Interviewer: The target is a bacterial Rieske domain-containing protein, and the binder is a helical minibinder of 77 residues.

The target sequence: MTTHTLFALDSIGSGTGRKVEIDGLEILLVRIDDDIYAISDTCSHADVSLSNGFVEADDCAVECPKHGASFDLRTGEALTLPAIRPVPTYEVAVIDGDVVLTLAPLEEDA

The starting design: SPEAKEFLRELKRAMRRMPSSKREELRELFERMRDAKKAGDIARVYEIMMELVELLASEGFSREEIVEYLLEILEGV

Structure prediction before any mutation:
Amino acid sequence: MTTHTLFALDSIGSGTGRKVEIDGLEILLVRIDDDIYAISDTCSHADVSLSNGFVEADDCAVECPKHGASFDLRTGEALTLPAIRPVPTYEVAVIDGDVVLTLAPLEEDA
Amino acid sequence: SPEAKEFLRELKRAMRRMPSSKREELRELFERMRDAKKAGDIARVYEIMMELVELLASEGFSREEIVEYLLEILEGV
Repeated sequence: MTTHTLFALDSIGSGTGRKVEIDGLEILLVRIDDDIYAISDTCSHADVSLSNGFVEADDCAVECPKHGASFDLRTGEALTLPAIRPVPTYEVAVIDGDVVLTLAPLEEDA
Repeated sequence: SPEAKEFLRELKRAMRRMPSSKREELRELFERMRDAKKAGDIARVYEIMMELVELLASEGFSREEIVEYLLEILEGV
């Protein structure tokens, strides 16, 4: 398990997202109020970047740039078709005002 | 459109509140419908579409809304 201190929570606006690249993974961080969520930046339906889409703060979701493909920020589950597979989520927390991402070993290391 | 946005908002709410087994069934049915379309099996697409319509209708959507949505999605895939 590795931890990465990314940026201060106050550096990102509520209702917005920021893409980071860590160990070859592209990860979208989304802030809603004082909460932070981390999901894979790659839409499972279309292999497009979710950071190019829209944060749906009222729904705790992010909409892929393709119309109608939304993902739950808490679980990564596909909420609308044509997406049917979830996107990976990552452990993230706010520690001393900083967004801290925790990455576990992935199956690719096996 | 405002109507399409409202339908998708309600769909997201329904997806979250339904049991996980029902969500999995919906996703499996859609995957099979997409595969049947790719195989040119029109009769099978119709059969699966009706199952999806019934599954989503139990969440309060009109059958016409559901069919419109599914046809639009299939056109895009």

What does the site look like?

Designer: Much of it is loops, including the target's H45, H67, G68 and a largely nonpolar stretch from E77 to I84. Nearby strands and a helical segment supply the acidic E56, D58, D59 and E63. All structures and binding effects here are computed, not measured. Each step edits the best design so far, called the baseline. Edited residues always belong to the binder, and the partners they touch belong to the target.

Interviewer: The first step is A4T, in helix 1, where alanine has no lasting contact with the target. Assess whether it damages binding.

Designer: It does; predicted binding suffers. The variant has no reliable placement on the target. Threonine suits helices less well than alanine, which may matter, but the contacts offer no explanation.

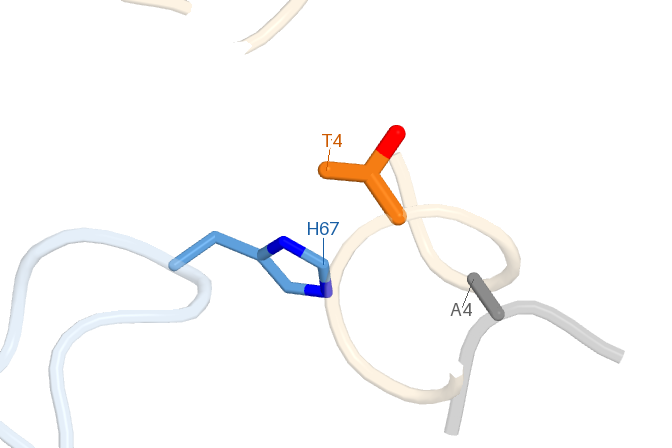
A4T near the target's H67, with the old side chain in gray, the new one in orange and target residues in blue. These views use one predicted model apiece and draw its polar contacts as dashes; only those that persist from model to model count as bonds in the text.

Interviewer: M15, also in helix 1, rests against L79. If the baseline acquires M15H, which direction would binding move?

Designer: Downward, the prediction says, with no dependable bound arrangement. A rigid, polar ring is probably a poor substitute for a flexible, nonpolar chain beside a leucine.

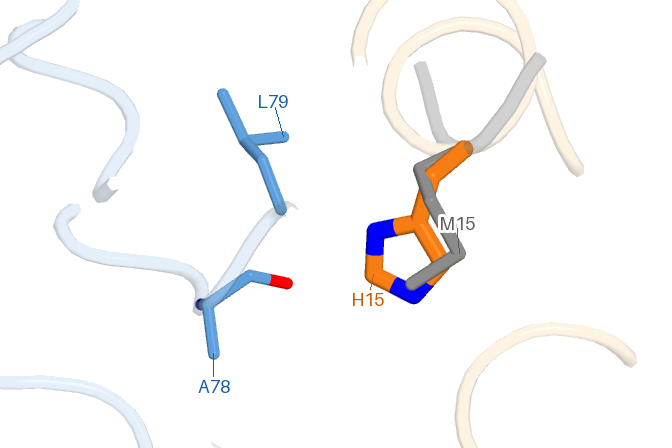
M15H with the target's A78 and L79.

Interviewer: L8 in helix 1 touches T80, E31 in helix 2 touches I84, and I73 in helix 4 lies against L81 and P82. Verdict on L8V/E31Y/I73D?

Designer: Detrimental, as modelled, and the binder's position becomes uncertain. Putting aspartate against two nonpolar residues looks costly, but any of the three edits could contribute.

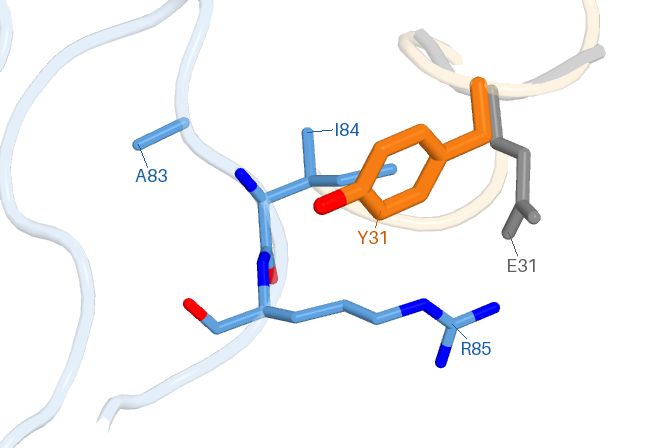
E31Y with the target's A83, I84 and R85.

Interviewer: In helix 1, R9 grazes D59, while K12 forms salt bridges with E56 and D59 and touches S70, L79 and T80. F30, in helix 2, covers L81, P82 and I84. Is R9K/K12H/F30R a help, a hindrance, or neither?

Designer: A predicted hindrance, leaving no trustworthy placement. Histidine is shorter than lysine and mostly uncharged, and arginine brings charge to a nonpolar patch. Both are plausible causes, though this step isolates neither.

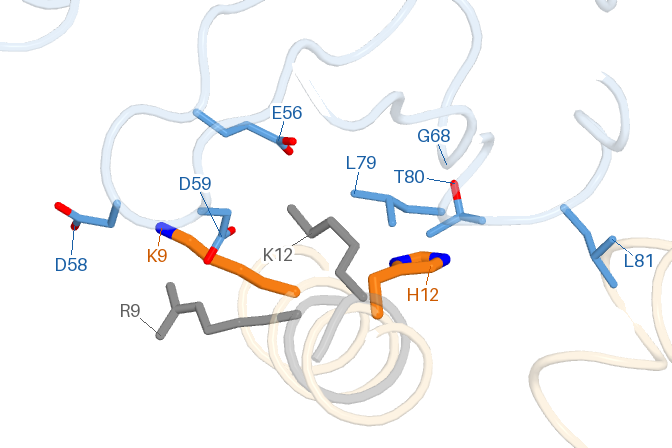
K12H and R9K with target residues including E56, D59, L79 and T80.

Interviewer: Back to M15 and its contact with L79. What happens to binding when the binder carries M15L?

Designer: It probably deteriorates, and again the model cannot settle the binder. Leucine is nonpolar, so that property alone seems insufficient. Taken with the histidine result, this suggests that methionine's unbranched reach matters.

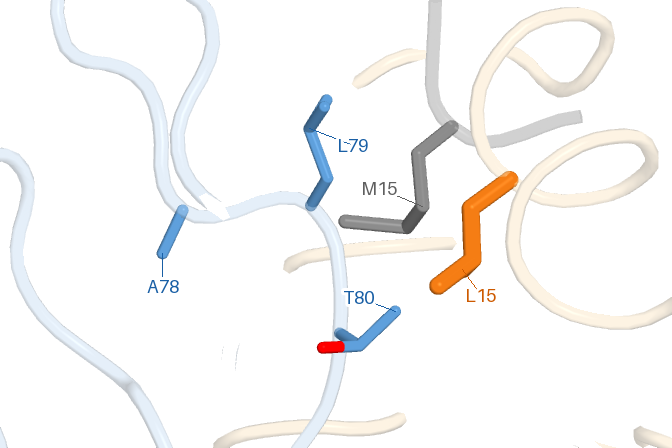
M15L with the target's A78, L79 and T80.

Interviewer: The binder ends in a loop with V77, which brushes H45 and P82. Assess whether V77Q damages binding.

Designer: It doesn't; predicted binding improves. Glutamine forms a hydrogen bond with H45, which valine's side chain cannot do. That likely outweighs the binder's L8 slipping from close contact with T80. V77Q joins the baseline.

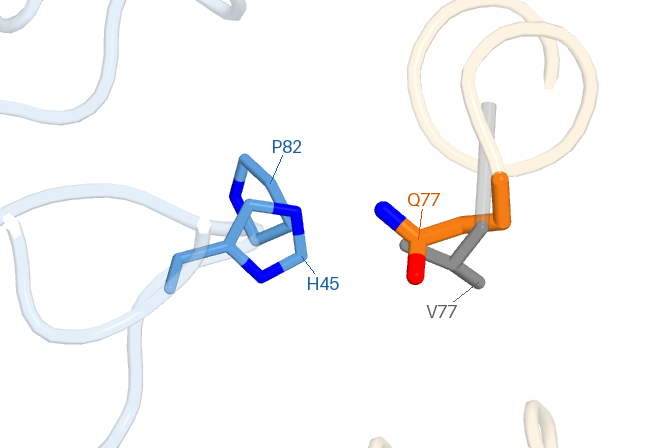
V77Q with the target's H45 and P82.

Interviewer: K12 still pairs with E56 and D59 and touches S70, L79 and T80. If the baseline acquires K12R, which way would binding move?

Designer: Sharply downward, by the prediction, with no credible bound arrangement. The charge is unchanged, so perhaps arginine's broader tip fits poorly in this version of the interface.

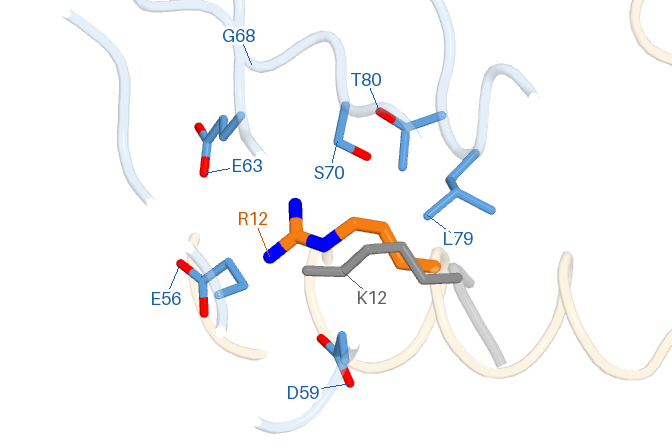
K12R with target residues including E56, D59, E63 and T80.

Interviewer: R16, in helix 1, hydrogen-bonds to the backbone of D59 and C60, forms a salt bridge with D72 and touches L79. It also sits near the target's like-charged R74. Verdict on R16N?

Designer: Strongly detrimental in the model, which finds no secure placement. Asparagine is short and neutral and probably cannot span those partners. Any relief from repulsion by R74 appears not to compensate.

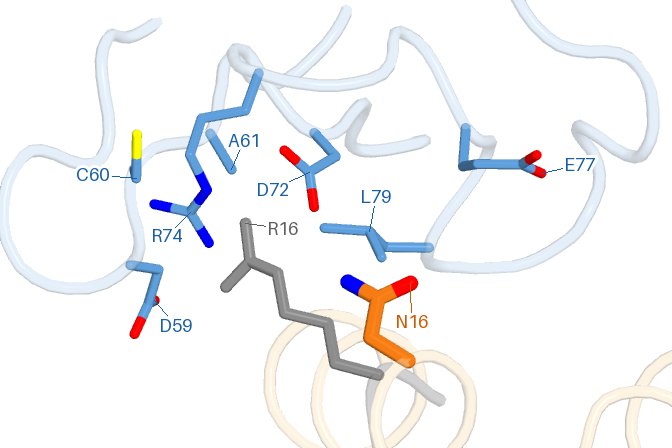
R16N with target residues including D59, C60, D72 and R74.

Interviewer: L8 now makes only glancing contact with T80. Would L8S be a help, a hindrance, or neither?

Designer: A hindrance, computationally, and the binder's position is unresolved. So light a contact hardly explains that. Leucine may also support the binder's own helices in a way that small, polar serine cannot.

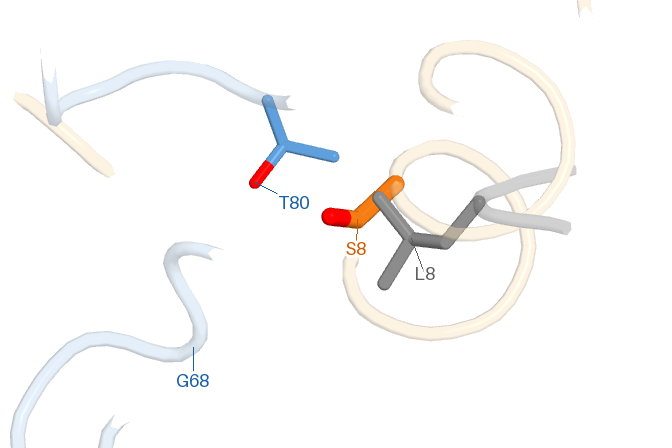
L8S with the target's G68 and T80.

Interviewer: Return to K12, with its salt bridges to E56 and D59. What happens to binding with K12D?

Designer: It is predicted to deteriorate greatly, with no reliable arrangement. Aspartate would face two acids, so repulsion is likely. Charge cannot be the only requirement, however, since arginine also fares badly on this baseline.

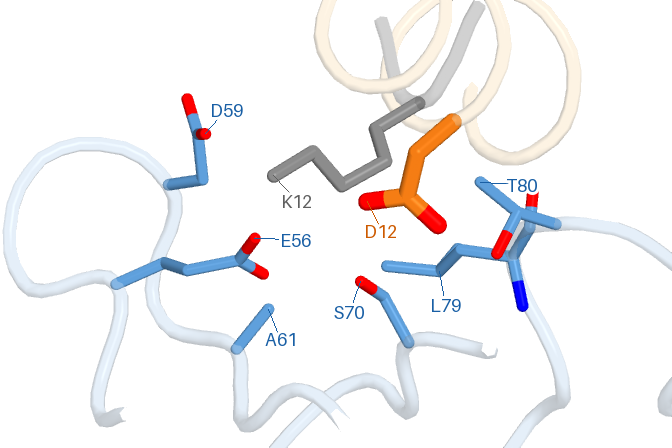
K12D with target residues including E56, D59 and S70.

Interviewer: R34, in helix 2, just reaches I84. Assess whether R34I damages binding.

Designer: It doesn't; computed binding improves, and R34I enters the baseline. Isoleucine makes no persistent contact with the target, so the contacts leave this gain unexplained.

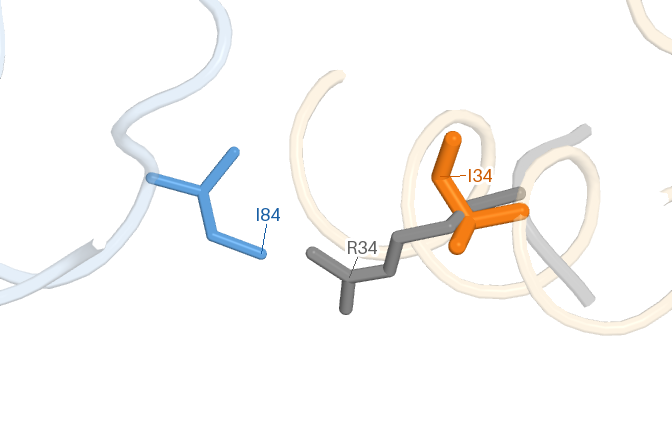
R34I with the target's I84.

Interviewer: V67, in helix 4, has no regular partner on the target. If the baseline acquires V67A, which direction would binding move?

Designer: Probably nowhere; the prediction stays about flat. Alanine also stays clear of the target, and the smaller side chain seems tolerated. The baseline keeps valine.

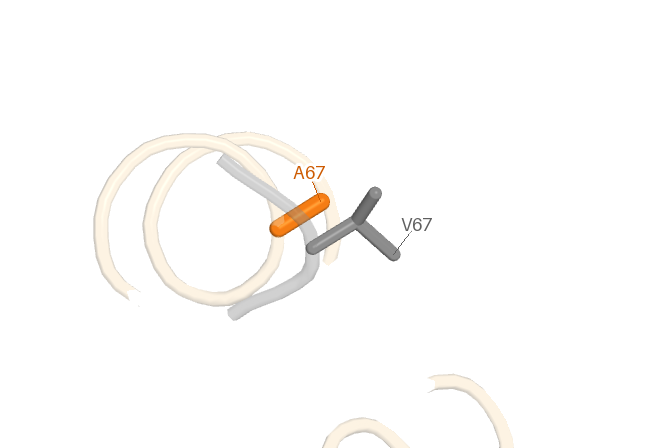
V67A, with no target residue close enough to be drawn.

Interviewer: E10 in helix 1 and L52 in helix 3 lack steady target contacts. K12 pairs with E56 and D59 and touches L79 and T80. Verdict on E10A/K12R/L52Q?

Designer: Strongly beneficial, as predicted, and all three enter the baseline. The binder shifts on the target. R12 hydrogen-bonds to the backbone of H67 and lies against G68 and T80. A10 stays out of contact, and Q52 skims L81.

The binder's R16 gains a salt bridge with E56 and gives up its hydrogen bond to the backbone of D59. Its M15 moves from L79 to T80, and its L11 leaves T80.

K12R alone was very unfavorable on an earlier baseline, which also lacked R34I. The shift may give arginine a more suitable place, but no single edit can take the credit.

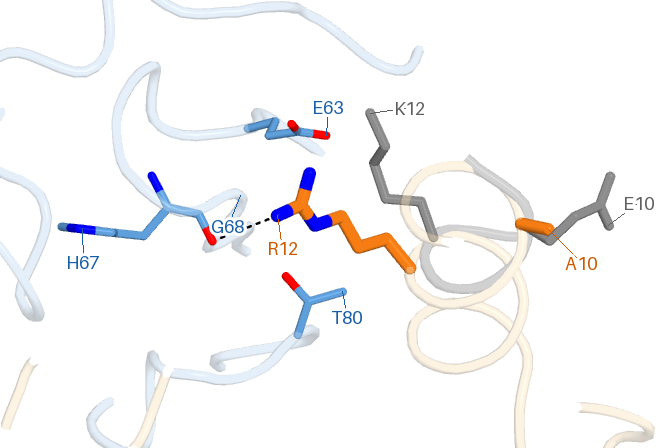
K12R and E10A with the target's E63, H67, G68 and T80.

Interviewer: L70, in helix 4, lightly touches L81. Is L70I a help, a hindrance, or neither?

Designer: Neither, really, in the prediction. Isoleucine loses that faint contact, which apparently contributes little. The baseline keeps leucine.

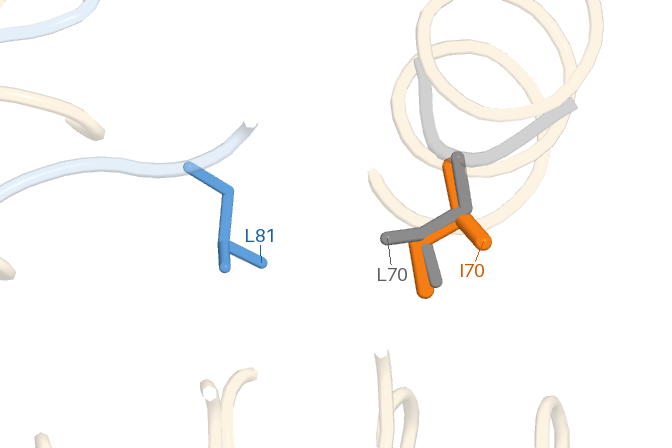
L70I with the target's L81.

Interviewer: Along helix 1, M15 rests on T80, R16 forms salt bridges with E56 and D59 and touches L79, and R17 pairs with D59. What happens with M15V/R16K/R17Y?

Designer: Predicted binding deteriorates badly, and no placement is convincing. Valine shortens the reach, lysine offers fewer hydrogen bonds than arginine, and tyrosine removes a charge. Each could matter, and their shares cannot be separated.

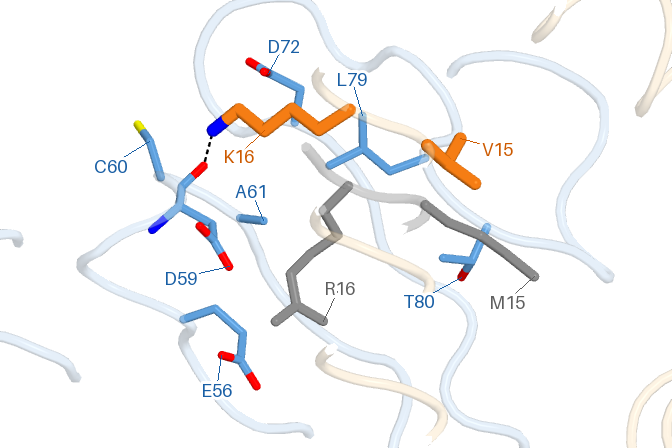
R16K and M15V with target residues including E56, D59, L79 and T80.

Interviewer: E31 touches I84. In helix 4, Y69 hydrogen-bonds to the backbone of L81, and I73 lies against L81 and P82. Assess whether E31R/Y69F/I73E damages binding.

Designer: It does; modelled binding suffers heavily. R31 still touches I84. F69 contacts L81 but lacks the hydroxyl for the hydrogen bond, and E73 keeps only P82. The lost bond and the charge beside a nonpolar patch are likely culprits, though neither is tested alone.

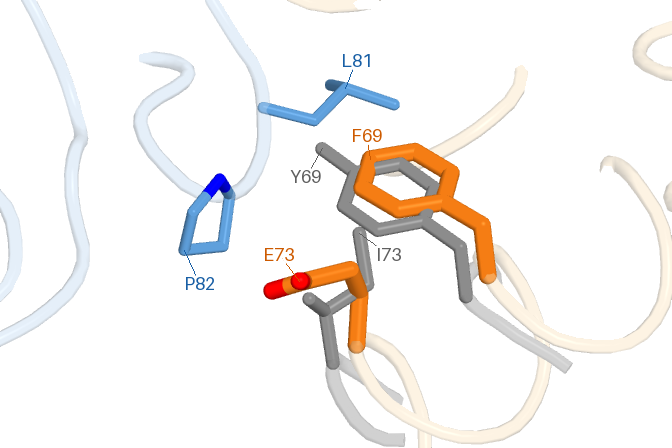
I73E and Y69F with the target's L81 and P82.

Interviewer: Q52, in helix 3, only skims L81. If the baseline acquires Q52Y, which way would binding move?

Designer: Downward, most likely. Tyrosine sits more firmly against L81, but the binder shifts. Its R12 leaves H67, G68 and T80 for a salt bridge with D59 and contact with L79, while its L11 regains T80. The bulky ring may push the binder out of a better arrangement. Glutamine stays.

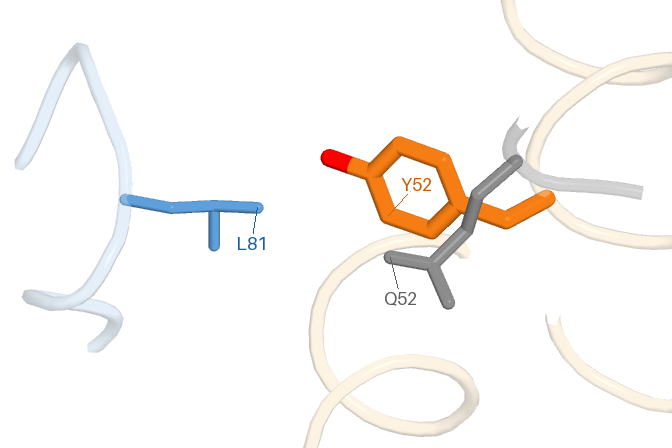
Q52Y with the target's L81.

Interviewer: R23, in helix 2, forms a salt bridge with the target's E77 and touches L79. Verdict on R23F?

Designer: Very detrimental, according to the model. Phenylalanine contacts A78, L79 and T80 but cannot form the salt bridge. The binder's R12 trades its H67 hydrogen bond for a salt bridge with E63, and its R17 loses D59. Its Q77 picks up the H45 bond, which the baseline no longer shows. The added contacts apparently cannot repay those losses.

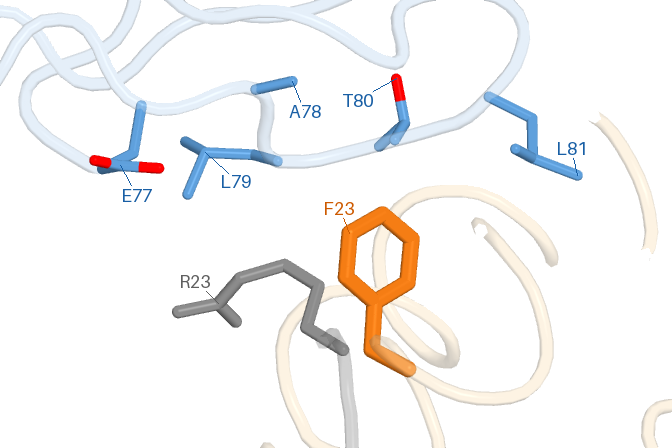
R23F with the target's E77, A78, L79, T80 and L81.

Interviewer: R16 pairs with E56 and D59 and touches L79. Is R16F a help, a hindrance, or neither?

Designer: A large predicted hindrance. Phenylalanine still touches D59 and L79, but both salt bridges go. The binder's R17 also loses D59, while its R12 gains a salt bridge with E63. Together with the asparagine result, this suggests that the position needs a long, positively charged side chain. The baseline stands.

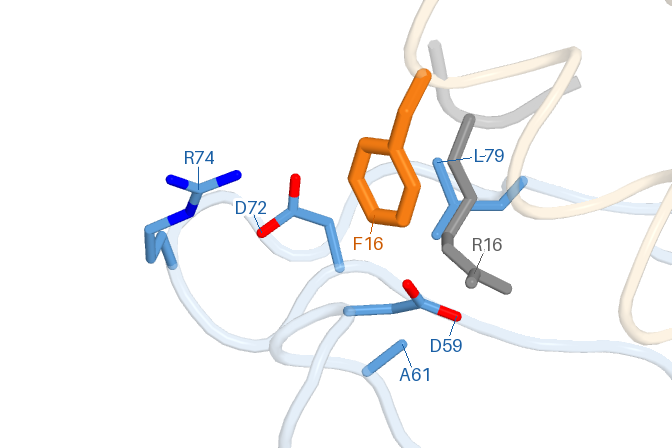
R16F with target residues including D59, D72, R74 and L79.

Interviewer: Which design comes out best overall?

Designer: The one carrying E10A/K12R/R34I/L52Q/V77Q. Its predicted binding is far better than the start's, and its modelled interface is confident.

Its sequence: SPEAKEFLRALRRAMRRMPSSKREELRELFERMIDAKKAGDIARVYEIMMEQVELLASEGFSREEIVEYLLEILEGQ

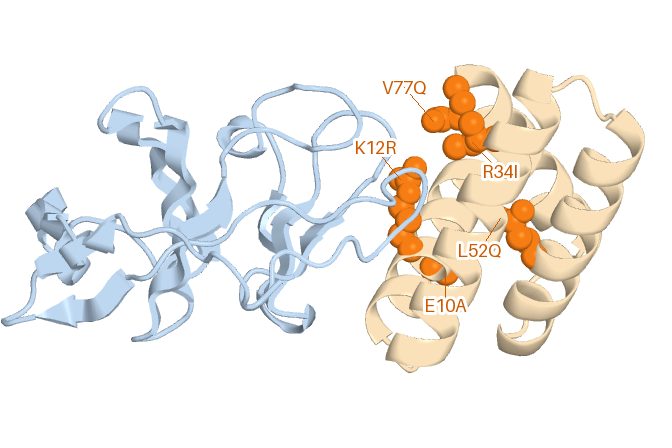
The final complex, with the target in pale blue, the binder in pale orange and side chains that differ from the start as orange spheres.

Interviewer: What does this target want from a binder?

Designer: The predictions favor a nonpolar center with long, basic side chains beside it. The binder's L26, F30 and I73 cover the target's L81 and P82, and its Y69 hydrogen-bonds to the backbone of L81. Its M15 meets T80, and its E31 touches I84.

On the charged side, the binder's R16 pairs with E56 and D59, and its R17 with D59. Its R23 and R27 pair with the target's E77, and R27 also bonds to the backbone of A78. Single edits support arginine most directly at positions 16 and 23. The binder's R12 reaches the backbone of H67, but arginine there is favored only alongside the other retained edits. Isoleucine at binder position 34 and glutamine at 77 each help when introduced, though neither holds a steady contact in the final model.

The predictions argue against an acid at binder position 12, neutral replacements at 16 or 23, histidine or leucine at 15, and tyrosine at 52. Combined edits also caution, less directly, against charge at 30 or 73 and against removing the hydroxyl at 69. Extra nonpolar contact is not favored when it comes at the cost of the salt bridges and backbone hydrogen bonds that appear to position the binder.